Mutating a minibinder against Synechococcus phosphoribosylanthranilate isomerase

The target was N-(5'-phosphoribosyl)anthranilate isomerase from Synechococcus, an enzyme of tryptophan biosynthesis. The site consisted mostly of loops, bordered by a few helical residues.

Target sequence: MAAMKLKICGLTSPAQAAAVAEMGVDALGVIAATNSARFLPAAKRLELWGAVATANPSVLRVLVLVNPSNDQLDELRPEAGHQCLQLHGDESVERCAELQNELKIPIWKALRLRSSADLNQIGAYANVVEKILLEPHVPDQYGGTGHSLPLNWLAGFKPPCPWWLAGGMGASNVENALKDLEGIGLKPYGIDASSSVENFPGIKNIEKIKILLDIIKKLA

Starting minibinder, 66 residues: MSARDRDFSHFSADQLERLIKEAERILAELRREGNPRHDETIAELEEVIELLKEEYERAKRREARQ

Here is the predicted structure of the unmutated complex.
Amino acid sequence: MAAMKLKICGLTSPAQAAAVAEMGVDALGVIAATNSARFLPAAKRLELWGAVATANPSVLRVLVLVNPSNDQLDELRPEAGHQCLQLHGDESVERCAELQNELKIPIWKALRLRSSADLNQIGAYANVVEKILLEPHVPDQYGGTGHSLPLNWLAGFKPPCPWWLAGGMGASNVENALKDLEGIGLKPYGIDASSSVENFPGIKNIEKIKILLDIIKKLA
Amino acid sequence: MSARDRDFSHFSADQLERLIKEAERILAELRREGNPRHDETIAELEEVIELLKEEYERAKRREARQ
Repeated sequence: MAAMKLKICGLTSPAQAAAVAEMGVDALGVIAATNSARFLPAAKRLELWGAVATANPSVLRVLVLVNPSNDQLDELRPEAGHQCLQLHGDESVERCAELQNELKIPIWKALRLRSSADLNQIGAYANVVEKILLEPHVPDQYGGTGHSLPLNWLAGFKPPCPWWLAGGMGASNVENALKDLEGIGLKPYGIDASSSVENFPGIKNIEKIKILLDIIKKLA
Repeated sequence: MSARDRDFSHFSADQLERLIKEAERILAELRREGNPRHDETIAELEEVIELLKEEYERAKRREARQ
């Protein structure tokens, strides 16, 4: 049985990123969207990724973007230190394929669900992307204030590829969420956490991350 | 140098004001707890608040010219 994975997103500090990598999380995210409070400029990413790789080379380094333009291609290349792109905007299947072909690294697609009907489009992405990430649509902000994905929307969902559960996930709700998913025959590839494990956007709380990781490892 | 690596230059004055208020509220809570464990986080929040305030003043000037 494959172990449940943990991704921590929105790192901005090389020291914190290295500390989290050393704990043994499975993936770390850096956000390249300028409208995010967790945004890290391109010039600062290589140092962060170097600290992660030195601390634990097994941790996957994920760059998170929203609707990237071709003007950004140089900063999206793996020479910048990341190993995977997570596309969090309105990117079409064709755009995902374009970026995968140009950059030659895994592409993940995040889908922000407004209803169960939004699941219908996932099958087409699975032919191109390596993994998907599911979270609730919240008009005002990433993940919303205390809201998680209504898991009953996933009843009958047959994942065409590995998937991450995201949106407000942390120590207070992850066990119940996984129990509810088990009740409808689903198990995510892993859990993605950002706001629930930080003191302030981009300033992580190391102790909250340790607690969440311990819970995730126990459920494996 | 850690907090100074952040870039908030794309935010509006209103967005920056909200971030400052959030950061100041969190800082006050951590100081009230008085736990030395928080010293590094407090220092980082103080630096982020300073950066946000500098950017807020720039954003206000930029928006006033429009």

The binder's N-terminal loop lay along the target's Thr34 to Pro41 stretch and reached Thr12 and Lys44. Its first and second helices met another target loop, carrying Asn199, Phe200, Pro201 and Ile203. All structures and changes in binding described here were computed, not measured. A script chose the mutations, applying each set to the best design so far, called the parent sequence.

The first mutant combined Asp5Ala and Leu45Lys. Asp5, in the binder's loop, formed a salt bridge with target Lys44 while sitting near the like-charged Glu47. Leu45, in helix 2, rested against target Phe200 and Ile203. The pair was predicted to impair binding severely, and no reliable bound arrangement emerged. Losing the salt bridge or pushing a charge against hydrophobic side chains could each have been responsible.

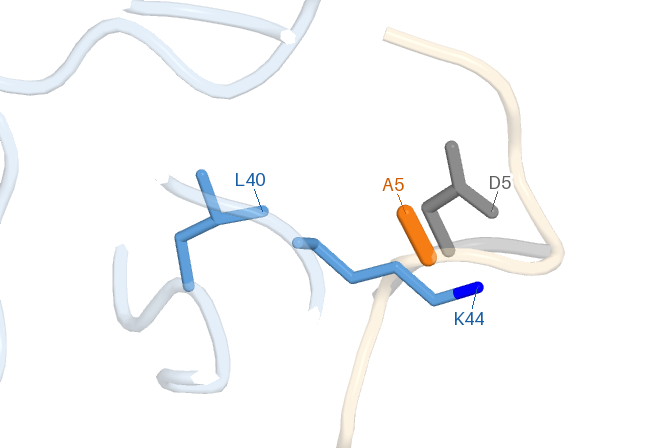
Asp5Ala overlaid on the parent's pose, with the old side chain gray, the new one orange, and target Leu40 and Lys44 blue. Only one of the repeated predictions is pictured each time, with dashes for its possible hydrogen bonds; the text counts only contacts that most of the models share.

Asp5Asn neutralized the same salt-bridging residue, while Leu19Phe enlarged a helix 1 side chain that touched target Phe200. This mutant came out far behind in the prediction. Asn5 had no lasting contact with the target, and Phe19 lay against Ala37 instead of Phe200. An amide cannot replace a charge pair, and the ring may not have fitted the space leucine occupied.

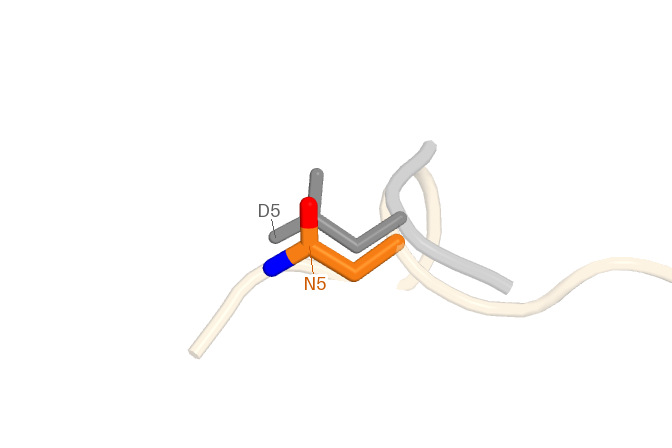
Asp5Asn, with the parent overlaid on the mutant's pose and no target residue near enough to draw.

Next came Ile26Met with Leu45Ile. Ile26 in helix 1 contacted target Asn199 and Phe200, and Leu45 contacted Phe200 and Ile203. The result was expected to be a much weaker binder and could not be placed on the target with confidence. Both replacements were hydrophobic, which suggested that shape mattered at one or both positions.

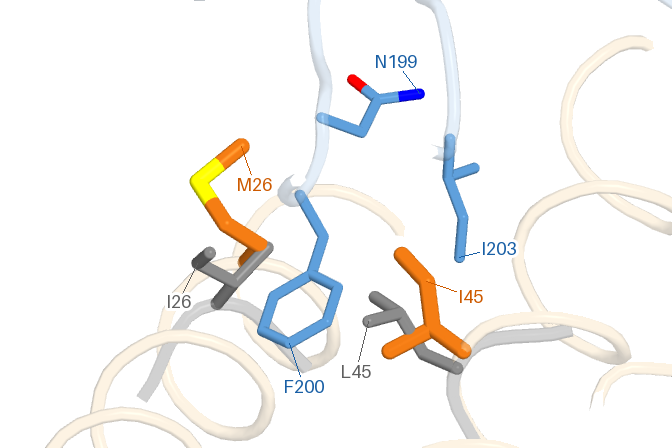
Ile26Met and Leu45Ile beside target Asn199, Phe200 and Ile203.

Asp5Glu lengthened the acid paired with target Lys44, and Glu22Lys reversed the charge of a helix 1 residue lying against Phe200. Predicted binding was about unchanged, so the parent sequence was kept. Glu5 still touched Lys44 and remained near Glu47 but lost the salt bridge, while Lys22 maintained the Phe200 contact. Both mutations may have been nearly neutral, or their effects may have cancelled.

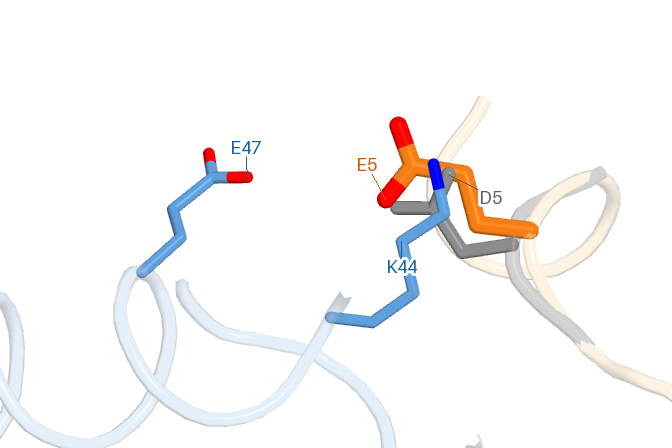
Asp5Glu with target Lys44 and Glu47.

Asp7Glu was paired with Arg37Ala. The loop residue Asp7 sat against target Phe39 and Pro41, whereas Arg37 in helix 2 had no consistent partner. The prediction put this mutant far behind, without a dependable pose. The longer acid may have fitted poorly, although an effect of removing the arginine could not be excluded.

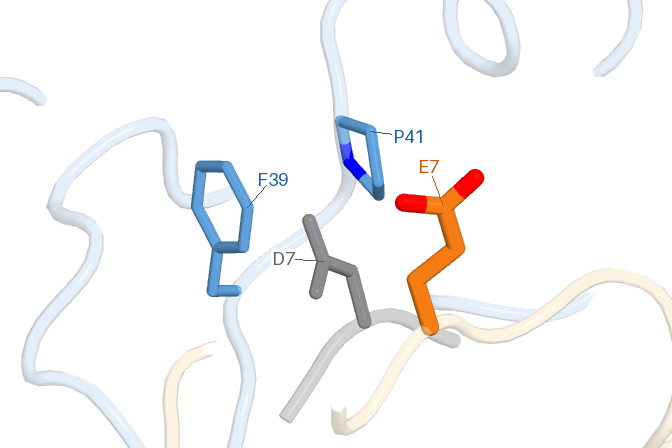
Asp7Glu next to target Phe39 and Pro41.

Ala23Leu enlarged a small helix 1 residue touching target Phe200, and Glu44Thr shortened a helix 2 residue touching Ile203. Together they were predicted to impair binding greatly, leaving the binder's placement uncertain. Leucine plausibly crowded the target's ring, and threonine, which branches close to the backbone, is also less favorable in a helix.

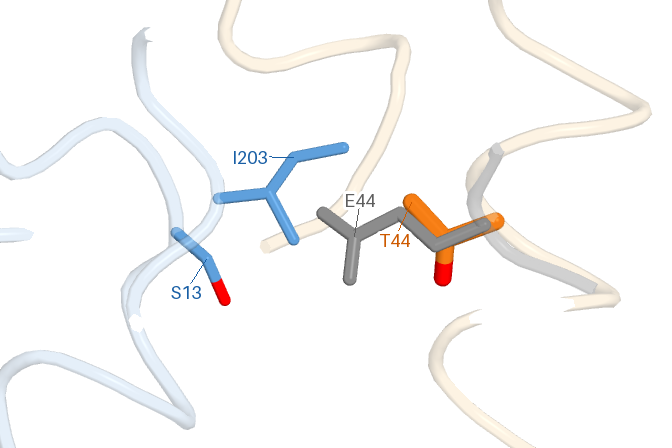
Glu44Thr overlaid on the parent's pose, near target Ser13 and Ile203.

Phe11Met replaced the loop aromatic that lay across target Asn35, Ser36 and Ala37, and Val48Trp replaced a helix 2 contact with Phe200. This was expected to be a far weaker binder, and it had no convincing docked structure. Methionine lacks a flat face to lay on that loop, and tryptophan may have been too large for the space beside Phe200.

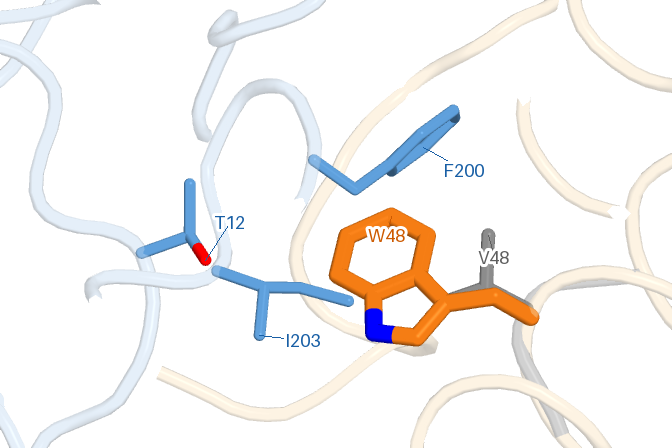
Val48Trp superimposed on the parent's pose, with target Thr12, Phe200 and Ile203.

Another mutant carried Arg6Pro and Leu19Ala. Arg6 in the loop touched target Thr12 and hydrogen-bonded to the backbone of Ala37 and Pro201, linking the two parts of the site. Leu19 touched Phe200. The mutant fell far behind in the prediction, with no trustworthy pose. Proline cannot donate those hydrogen bonds and alanine offers little surface to the ring, so either loss could have mattered.

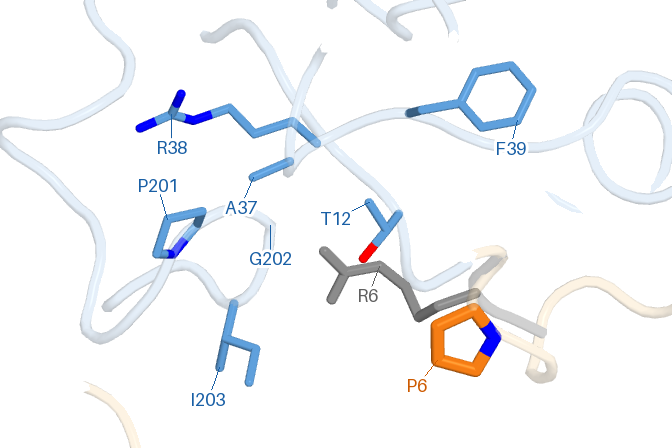
Arg6Pro on the parent's pose, among target residues including Thr12, Ala37, Phe39 and Pro201.

Glu22Lys then returned alongside Ile26Ala. Both original helix 1 residues touched target Phe200, and Ile26 also met Asn199. This combination was predicted to improve binding and became the parent sequence. Lys22 lay against both Phe200 and Pro201, while Ala26 only grazed Asn199. The binder's Leu30 gained a contact with Asn199, and its Thr41 lost one.

Lysine's long hydrocarbon stem suits aromatic and proline rings, and the smaller residue at 26 may have let the helix settle differently. Neither mutation was tested alone, so the credit belonged to the pair.

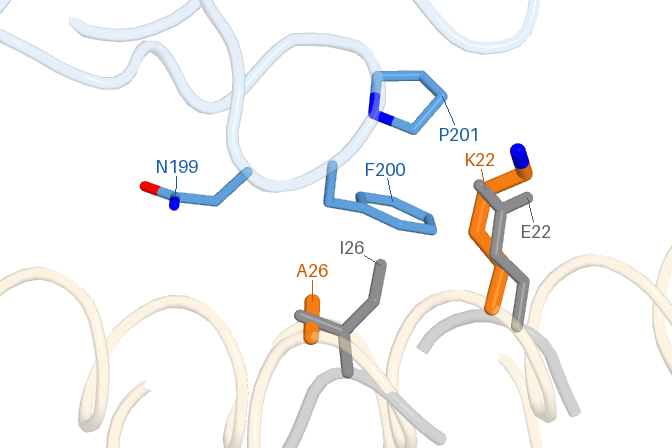
Glu22Lys and Ile26Ala with target Asn199, Phe200 and Pro201.

On that background, Asp14Ala changed a helix 1 residue with no regular target contact, and Arg37Lys changed one that now formed a salt bridge with target Glu207. The mutant came out about level in the prediction and was not retained. Ala14 found no partner, and Lys37 only brushed Glu207, hinting that this salt bridge contributed little.

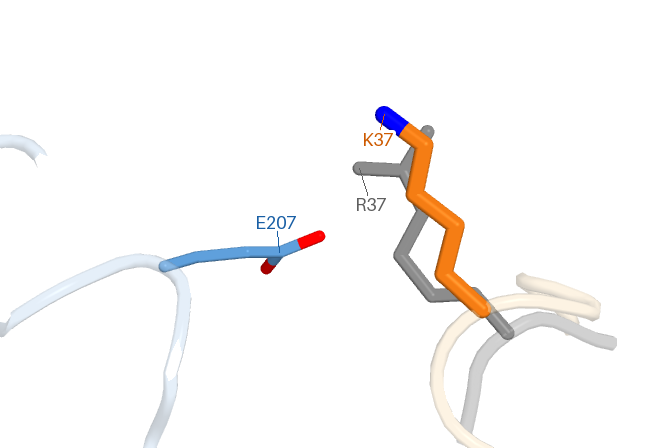
Arg37Lys near target Glu207.

Ala23Glu and Glu44Asp followed. Ala23 sat against target Phe200, while Glu44 made only glancing contact with Ser13, Gln16 and Ile203. The mutations were predicted to impair binding sharply, and no pose was well supported. As with leucine earlier, position 23 may have lacked room, this time for a charged group. Aspartate is also a poorer helix former than glutamate.

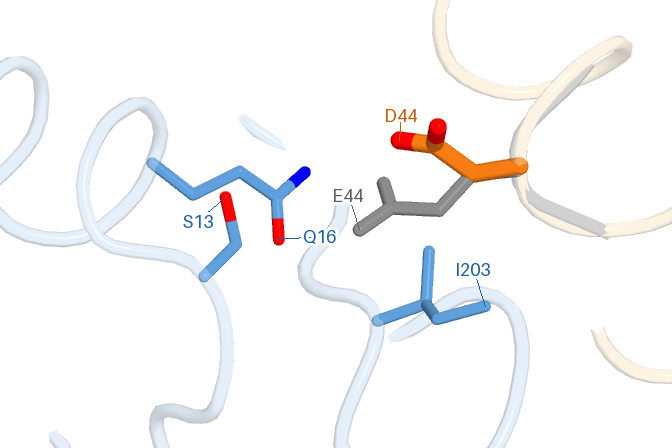
Glu44Asp laid over the parent's pose, with target Ser13, Gln16 and Ile203.

Lys22Thr shortened the residue spanning target Phe200 and Pro201, and Leu45Ala shortened the one spanning Phe200 and Ile203. A much weaker binder was expected, with its position on the target unresolved. The likely cause was the removal of hydrocarbon surface around Phe200 from both helices.

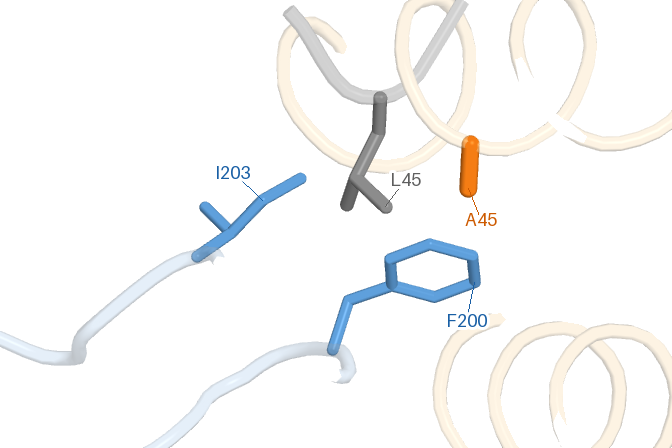
Leu45Ala beside target Phe200 and Ile203.

Ala3Gly in the loop and Arg18Lys in helix 1 changed residues that had no persistent target contact. The mutant came out ahead in the prediction and became the parent sequence, retaining Lys22 and Ala26. Neither new residue engaged the target. Elsewhere, binder Ser2 gained a hydrogen bond to target Ser13, and binder Leu45 lost its contact with Ile203. Glycine's flexibility might have helped Ser2 reach its partner, but the contacts did not establish the cause.

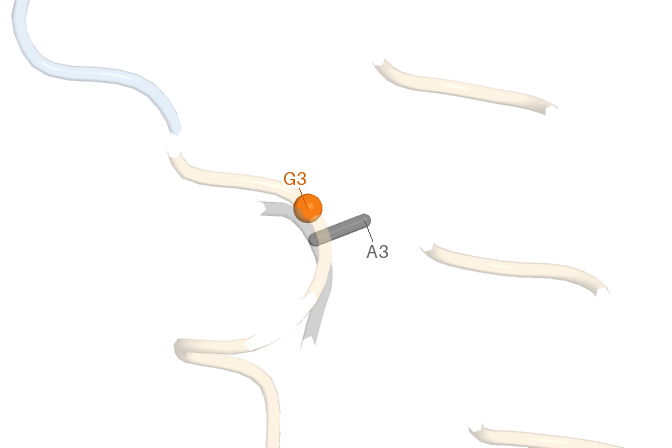
Ala3Gly, with no target residue close enough to show.

Asp5Trp replaced the salt-bridge partner of target Lys44, and Ala26Leu enlarged a residue that only skimmed Asn199 and Phe200. The pair was predicted to impair binding heavily. Trp5 contacted target Thr12, Leu40 and Lys44, and Leu26 contacted Asn199 and Phe200, while binder Thr41 regained Asn199. However, the salt bridge was gone, as were Ser2's hydrogen bond, Arg6's packing against Thr12 and Leu30's contact with Asn199. The larger side chains apparently made their contacts at the expense of more useful ones.

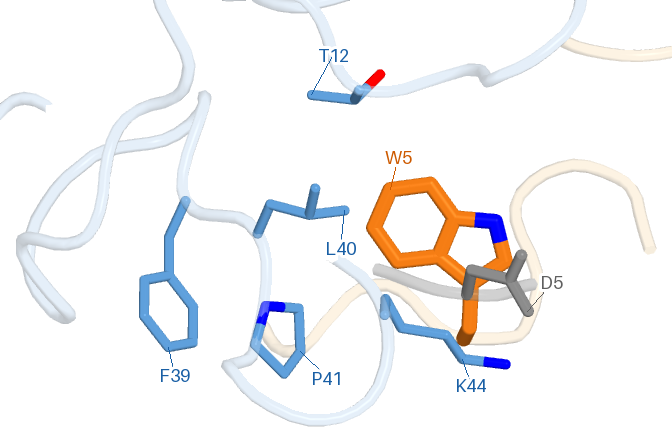
Asp5Trp among target Thr12, Phe39, Leu40, Pro41 and Lys44.

Asp5Gly removed the side chain paired with target Lys44, and Leu52Lys put a charge on a helix 2 position at the fringe of Phe200. This mutant finished far behind in the prediction and lacked a credible pose. Leu52Lys may have contributed, but the outcome fitted a pattern in which every mutant without an acid at position 5 fared badly.

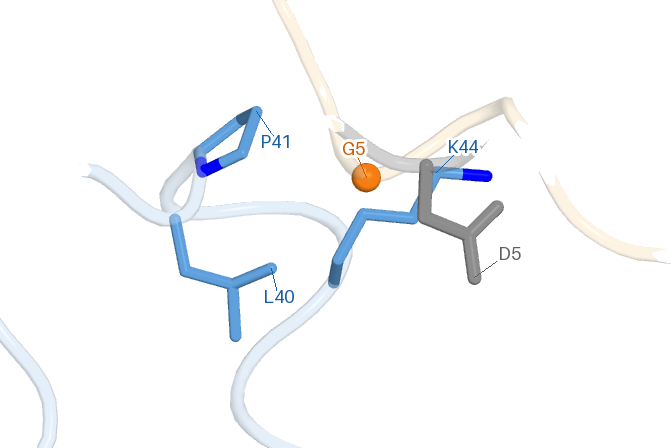
Asp5Gly placed on the parent's pose, near target Leu40, Pro41 and Lys44.

Leu30Asn altered the helix 1 residue resting on target Asn199, and Arg37Tyr altered the salt-bridge partner of Glu207. The mutant was expected to be a weaker binder. Asn30 hydrogen-bonded to Asn199, while Tyr37 touched target Ile206 and hydrogen-bonded to Lys210. Binder Leu45 and Val48 picked up Ile203, but Arg6 lost a hydrogen bond to Thr12. Surface hydrogen bonds compete with water, so the new ones may not have repaid what was lost.

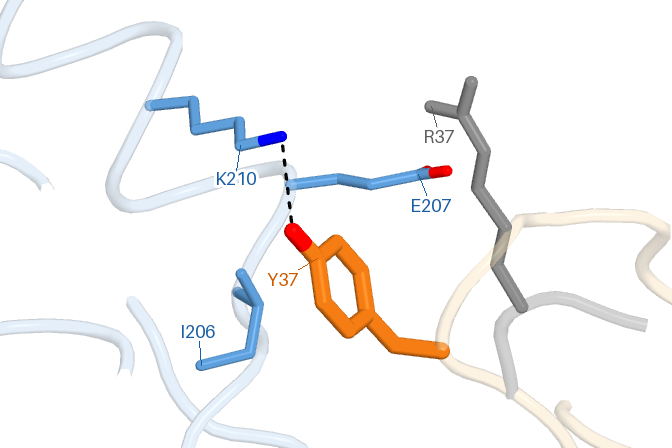
Arg37Tyr with target Ile206, Glu207 and Lys210.

Leu19Ile and Leu45Val replaced two leucines that touched target Phe200. They were predicted to impair binding by a wide margin. Ile19 still reached Phe200, but Val45 contacted Ile203 instead. Branching nearer the backbone probably changed the fit around the ring and may have suited the helices less well.

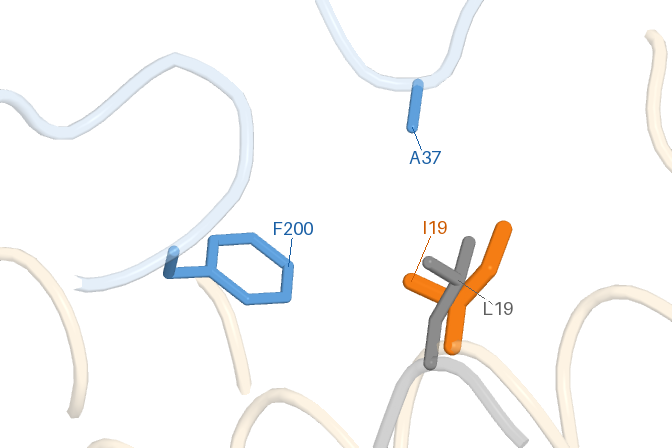
Leu19Ile near target Ala37 and Phe200.

Lys22Met changed the residue lying along target Phe200 and Pro201, and Ala23Tyr changed its neighbor, which also touched Phe200. The prediction left this mutant far behind, with no reliable placement. Methionine could in principle supply packing much like lysine's, so crowding by tyrosine seemed the likelier cause, though it was not isolated.

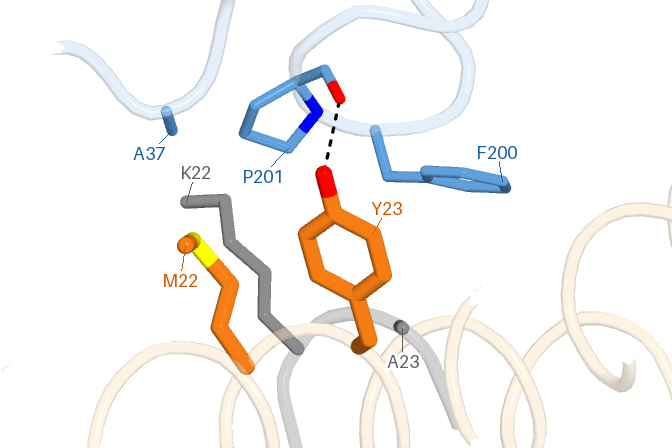
Ala23Tyr and Lys22Met with target Ala37, Phe200 and Pro201.

The best design overall carried Ala3Gly, Arg18Lys, Glu22Lys and Ile26Ala, and was expected to be a much stronger binder than the starting design.

Final sequence: MSGRDRDFSHFSADQLEKLIKKAERALAELRREGNPRHDETIAELEEVIELLKEEYERAKRREARQ

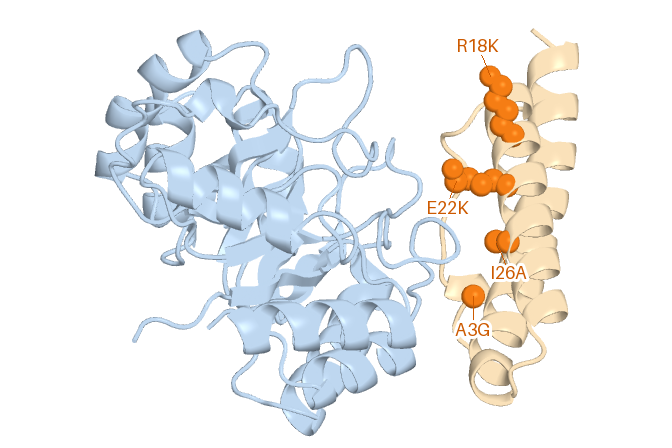
The final complex, with the target pale blue, the binder pale orange, and side chains that differ from the start as orange spheres.

Because mutations came in pairs, the preferences at single positions remained inferences. Above all, the predictions favored a close fit around target Phe200: leucines at binder positions 19 and 45, a small alanine at 23, a compact valine at 48, and a long side chain such as lysine at 22 that also reached Pro201. Beside target Asn199, they favored a small residue at 26 together with leucine at 30.

In the binder's loop, the predictions favored an acid at 5 facing target Lys44, arginine at 6 to bond with the target backbone, aspartate at 7 against Phe39 and Pro41, and an aromatic ring at 11 over Asn35 to Ala37. Glycine at 3 with lysine at 18 appeared to help indirectly. The changes to avoid were removing the acid at 5, adding bulk at 23, 26 or 48, and shortening, reshaping or charging the leucines around Phe200, where even mutants with conservative replacements were predicted to bind much more weakly.